Two Helices on a Thioredoxin-like Face: Single and Paired Changes in a Minibinder

The target is a thioredoxin-like protein from Tenacibaculum, possibly one domain of a longer chain. The site poses a mixed chemical problem: exposed aromatic residues (W49, W52, F81) lie close to basic ones (K55, K136, R169), while the loops around T105-L108 and N131-C134 present backbone groups that need polar partners. The binder is a 74-residue minibinder that meets this surface with two helices. In the starting design, helix 1 runs from the P83-S84 loop to P138-S139, and helix 2 places acidic residues by the basic patch and L61 and F64 by W49. The structures and the effects on binding described here are all a prediction model's reasonable guesses; none has been measured.

Target sequence: MKLITTLFISLFLITQVQAQDSAEVIMNKAMQKAQKEKKNILLKYGASWCTWCKKMDQKIKSTTCKSLFEKNYVIVNLTVFEPSRNKHLENSGASELLEKQNGTTAGLPFWVILDNKGKVLEDCFNSSNQNLGCPKAPSEIQQFIDKIKRTSKLSQKELDMITAEFKRRH

Starting design, the first baseline: QQELRDQLRYLFRQFQRQAQRFYRNYREYQARARRNGRRNRRQREEDEEDLEEMLEDMQQLLAFLLRMMRMLQQ

1. Taken alone, the E53M variant may well bind the target much less tightly than the baseline, which is retained. E53, on helix 2, forms salt bridges with target K55 and K136 and lies against R169. The model settles on no reliable placement for M53. Methionine has no charge with which to replace those salt bridges, which probably contributes to the loss.

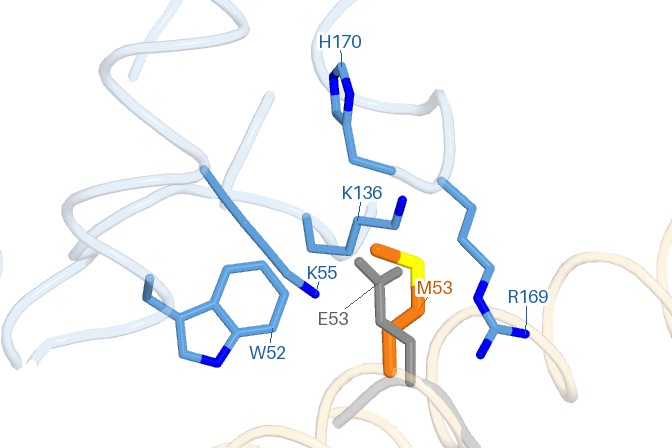
Close-up of E53M, with the old side chain gray, the new one orange and target residues, including W52, K55, K136 and R169, blue; the variant is laid onto the earlier design's pose. Dashes in these pictures mark polar contacts in a single prediction; only those that persist from model to model count as bonds in the text.

2. If N25L is introduced into the binder, predicted binding to the target weakens greatly, and the baseline stands. N25, on helix 1, touches target A137 and hydrogen-bonds to E140. Leucine can still offer a greasy surface to A137 but cannot hydrogen-bond to E140. That may matter, although the variant's pose is too uncertain to show what L25 does.

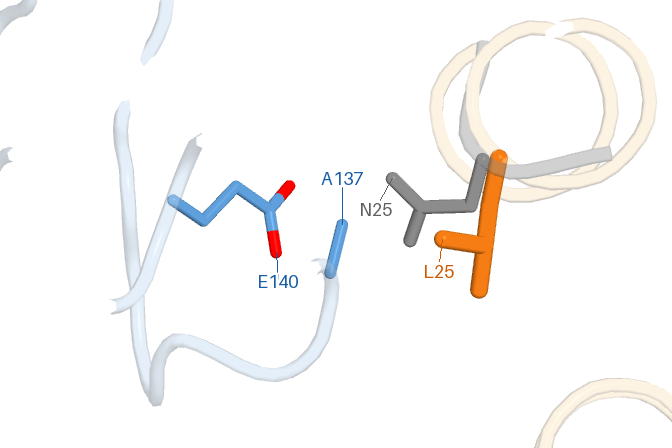
Close-up of N25L beside target residues A137 and E140.

3. Judged against the baseline, R24N + M71A is predicted to confer diminished binding to the target, a plain loss, and neither change is kept. R24, on helix 1, lies along target Q130, which the shorter N24 scarcely reaches. M71, near the end of helix 2, only grazes R85, and A71 has no lasting contact. The loss of reach at position 24 is the more visible difference, but the pair does not show which change is responsible.

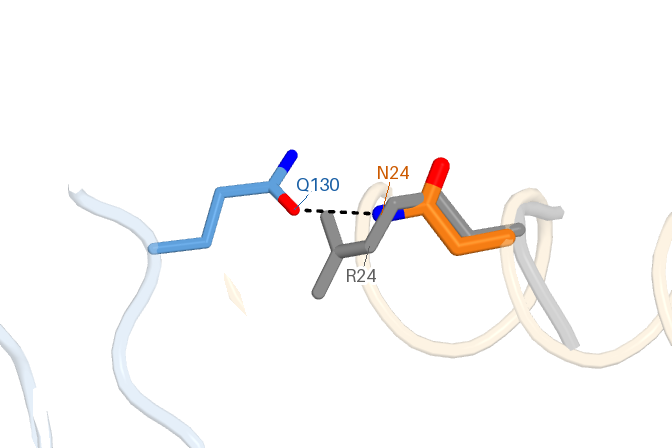
Close-up of R24N beside target residue Q130.

4. Computationally, the binder carrying E28D + E53Q binds very unfavorably compared with the baseline, which is unchanged. E28, on helix 1, hydrogen-bonds to both the backbone and the side chain of target S139; E53 is the partner of K55 and K136. Aspartate keeps the charge of E28 on a shorter side chain, and glutamine keeps the approximate size of E53 without its charge. Either could cost binding, but the pose is unreliable and the two effects cannot be separated.

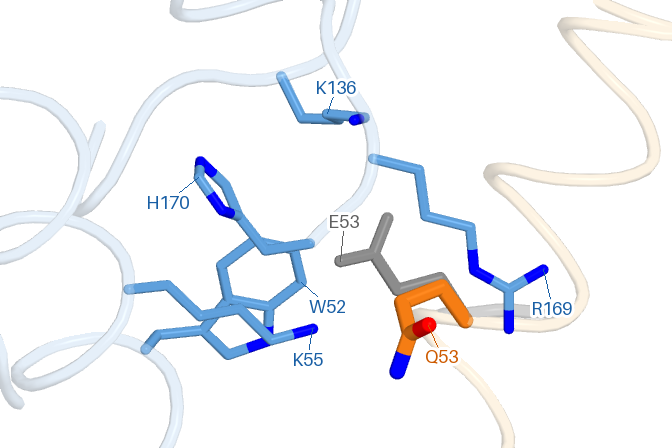
Close-up of E53Q near target W52, K55, K136 and R169, with the variant laid onto the earlier design's pose.

5. F64L against the baseline, in predicted binding: a tie, and the baseline is not replaced. F64, on helix 2, rests against target W49; L64 makes only slight contact there. Leucine is smaller and not aromatic, but it is still hydrophobic, which may be enough at this position.

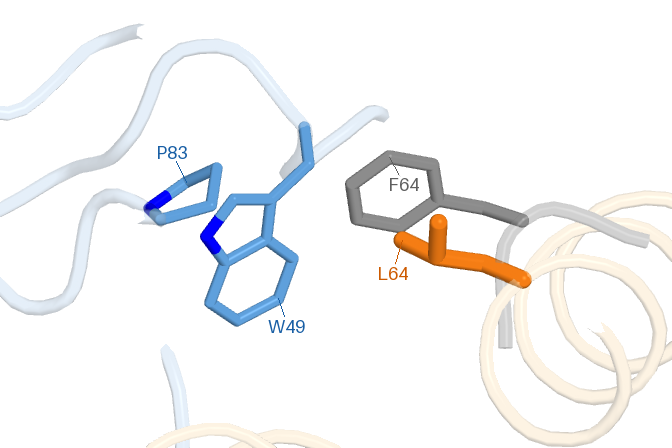
Close-up of F64L beside target residues W49 and P83.

6. After E28D + E53S, the predicted affinity for the target is much lower, and the baseline remains. The change at position 28 again shortens the acid that engages S139. At position 53, serine is both small and uncharged, so it cannot form the salt bridges of E53 with K55 and K136. The model finds no dependable pose, and the loss belongs to the pair rather than to either change.

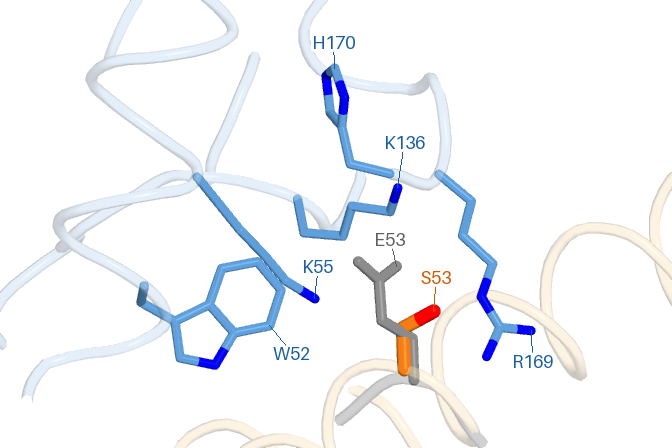
Close-up of E53S near target W52, K55, K136 and R169, with the variant laid onto the earlier design's pose.

7. The E28D + Y29F variant may well bind the target far less tightly than the baseline, which is kept. Y29, on helix 1, lies against target A137 and P138, next to the S139 contacts of E28. Phenylalanine keeps the aromatic ring and loses only the hydroxyl, while aspartate draws the acid back. The shortened acid is a plausible cause, but the uncertain pose and the paired changes leave this open.

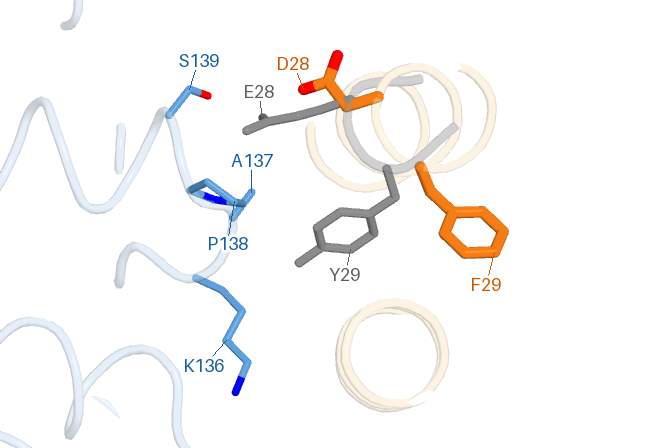
Close-up of E28D and Y29F near target residues K136 to S139, with the variant laid onto the earlier design's pose.

8. If Q14A + R24K is introduced into the binder, predicted binding to the target weakens greatly; the baseline holds. Q14, on helix 1, touches target W49 and L108 and hydrogen-bonds to the backbone of L108. Alanine cannot make that side-chain hydrogen bond. K24 keeps the positive charge of R24, which lies against Q130. The lost polar group at position 14 is a likely contributor, though the pair does not isolate it and the pose is unsettled.

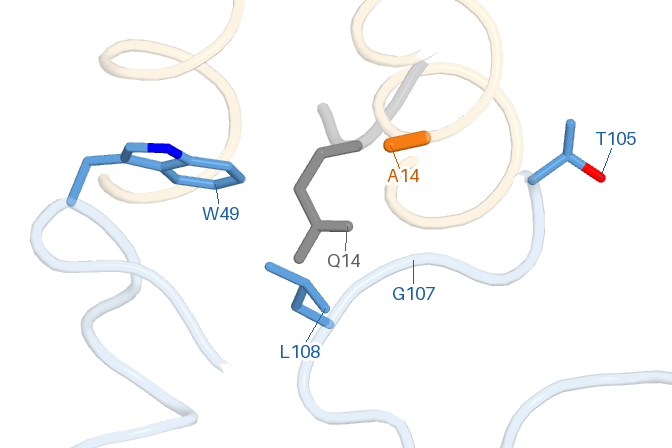
Close-up of Q14A near target residues W49, T105, G107 and L108.

9. Judged against the baseline, R21H + D50Q is predicted to confer greatly diminished binding to the target, and the baseline persists. R21, on helix 1, touches W52, hydrogen-bonds to the backbone of C134 and forms a salt bridge with E140. D50, on helix 2, forms one with K136. Histidine is shorter and less reliably charged, and glutamine is neutral, so both charge pairings are probably compromised. No trustworthy pose shows how the loss divides between them.

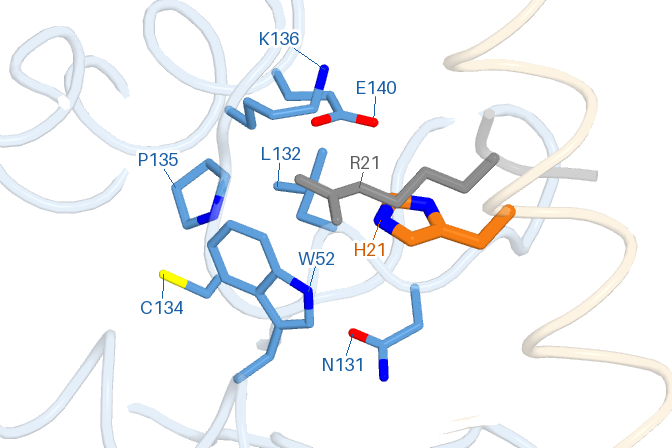
Close-up of R21H near target residues W52, C134 and E140.

10. Computationally, the binder carrying R17Y binds favorably compared with the baseline, a plain gain, and becomes the new baseline. R17, on helix 1, hydrogen-bonds to the backbone of target T105 and lies against A106 and G107. Y17 keeps G107, adds N131, and hydrogen-bonds to the backbone of N131 and G133. F64 loses its contact with W49. Tyrosine combines an aromatic surface with a polar hydroxyl, which seems to suit these loops.

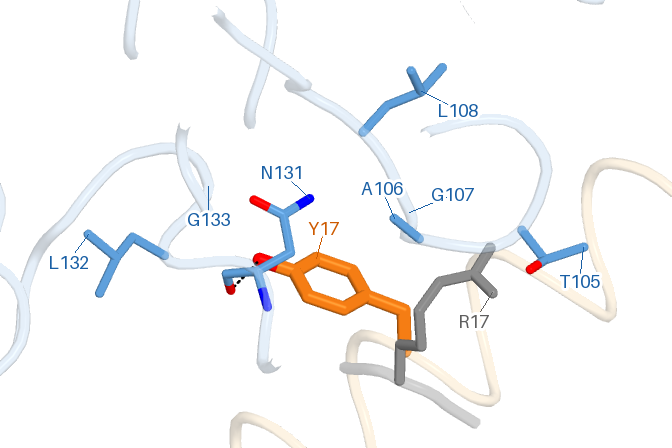
Close-up of R17Y near target residues T105, G107, N131 and G133.

11. E53K + M54R against the new baseline, in predicted binding: a large advantage to the baseline, which stays. Before the change, E53 pairs with K55 and K136 and touches W52 and R169, while M54 lies on K136. Afterwards, K53 and R54 both rest on W52, with K53 close to the like-charged K55. The whole pose shifts, and Y10 and L11 leave W49. Repulsion between positive charges is a likely reason, although M54R may also contribute.

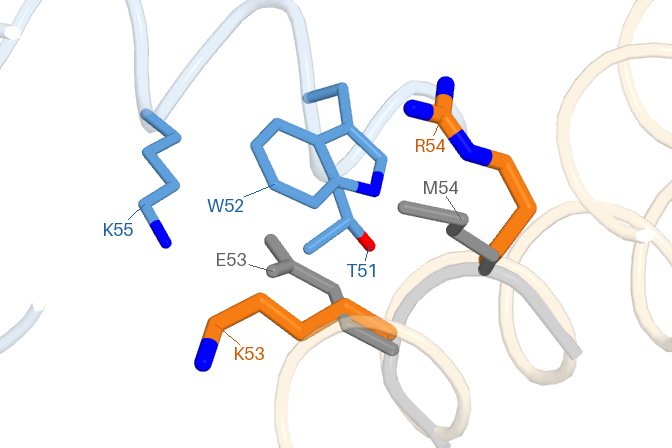
Close-up of E53K and M54R near target residues T51, W52 and K55, with the old binder laid onto the new pose.

12. After E53Q, the predicted affinity for the target is about the same, and the baseline is left as it is. Q53 merely brushes K55, so the salt bridges to K55 and K136 and the contacts with W52 and R169 are gone. The contacts alone do not explain why this costs so little. Glutamine is neutral, however, and at least brings no repulsion to the basic patch.

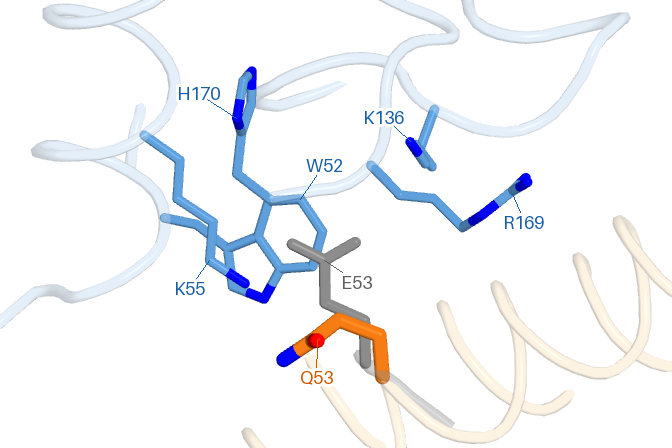
Close-up of E53Q near target residues W52, K55, K136 and R169.

13. The N25F + Y29A variant may well bind the target about as tightly as the baseline, which is not replaced. F25 still touches A137 but loses the hydrogen bond to E140, and A29 gives up A137 and P138. E28 also loses its backbone hydrogen bond and packing at S139, while R32 gains P138. The phenyl group may offset some of the lost surface. Losing the E140 hydrogen bond is evidently not always costly in the model.

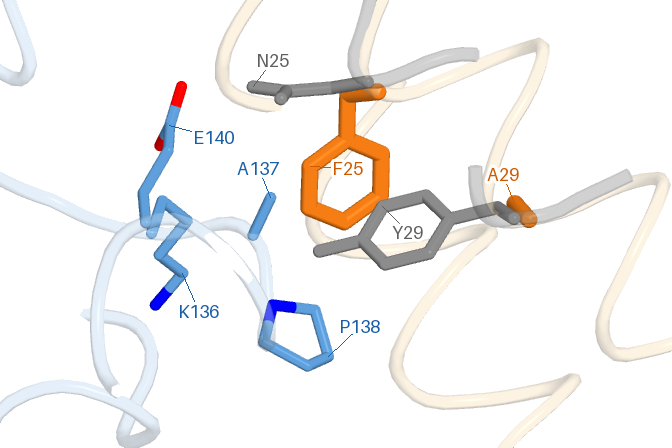
Close-up of N25F and Y29A near target residues A137, P138 and E140.

14. If E53D is introduced into the binder, predicted binding to the target stays about the same, and the baseline continues. D53 gives up K55, K136 and W52 but forms a salt bridge with R169, and neighboring M54 gains contact with W52. Aspartate preserves the negative charge, so exchanging one basic partner for another may balance the account.

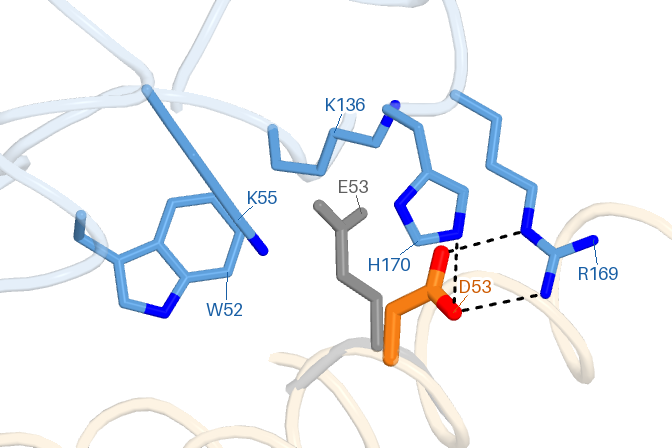
Close-up of E53D near target residues W52, K55, K136 and R169.

15. Judged against the baseline, E28N is predicted to confer greatly diminished binding to the target, and it is not adopted. N28 holds no lasting contact, so both hydrogen bonds of E28 to S139 disappear. Y29 also leaves A137 and P138, although Y17 gains A106. Asparagine is shorter than glutamate and uncharged, which probably weakens its hold here. The N25F + Y29A variant gives up some of the same contacts without a clear penalty, so they do not fully explain the size of the loss.

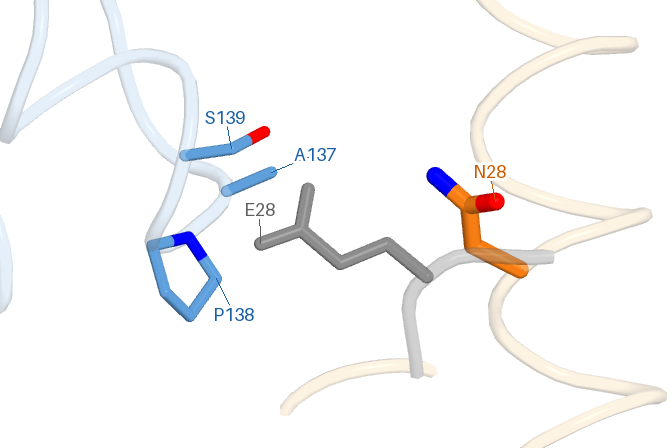
Close-up of E28N near target residues A137, P138 and S139.

16. Computationally, the binder carrying Y10N + D57N binds favorably compared with the baseline, a plain gain, and replaces it. Y10, on helix 1, touches W49 and F81; N10 keeps only F81. D57, on helix 2, hydrogen-bonds to W52 and lies against it; N57 touches both T51 and W52. Elsewhere, L61 and F64 settle on W49, and Y17 gains A106. These hydrophobic contacts with W49 may compensate for the lost tyrosine, but the pair does not show which change helps.

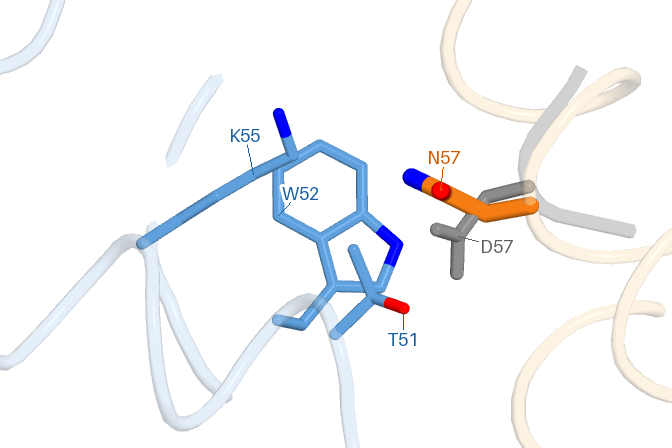
Close-up of D57N near target residues T51, W52 and K55.

The last baseline is therefore the best design overall. It carries R17Y, Y10N and D57N, and its predicted binding is far better than that of the starting design.

Final design: QQELRDQLRNLFRQFQYQAQRFYRNYREYQARARRNGRRNRRQREEDEEDLEEMLENMQQLLAFLLRMMRMLQQ

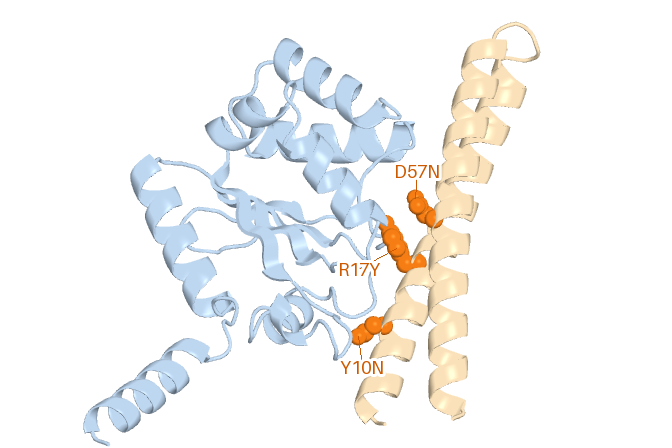
The whole final complex, with the target pale blue, the binder pale orange, and the side chains that differ from the start shown as orange spheres.

What this target wants from a binder, as far as the predictions go, is a polar and aromatic helix 1 beside a helix 2 that is acidic at one end and hydrophobic farther along. Position 17 offers the clearest lesson: tyrosine is favored over arginine where the helix meets G107 and N131. Position 28 favors glutamate, which reaches S139; asparagine alone is predicted to be costly, and aspartate appears only in poor pairs. Q14, R21 and D50 supply polar or charged partners for L108, C134, E140 and K136, and are best kept, though their changes were tested only in pairs. The same doubt applies to R24 at Q130.

Position 53 sits among basic residues and tolerates glutamate, aspartate or glutamine in the later baseline. Methionine is disfavored in the starting design, and a positive charge is best avoided, though lysine was tried only together with M54R. Position 25 accepts asparagine, and phenylalanine when paired with Y29A, but leucine fares poorly in the starting design. Near W49, L61 and F64 provide hydrophobic surface, and leucine at position 64 is predicted to serve about as well. Asparagine at positions 10 and 57 is favored as a pair, with the credit unassigned. Overall, the predictions favor matching charge at the basic patch, meeting the loop backbones with polar side chains, and keeping hydrophobic surface against W49.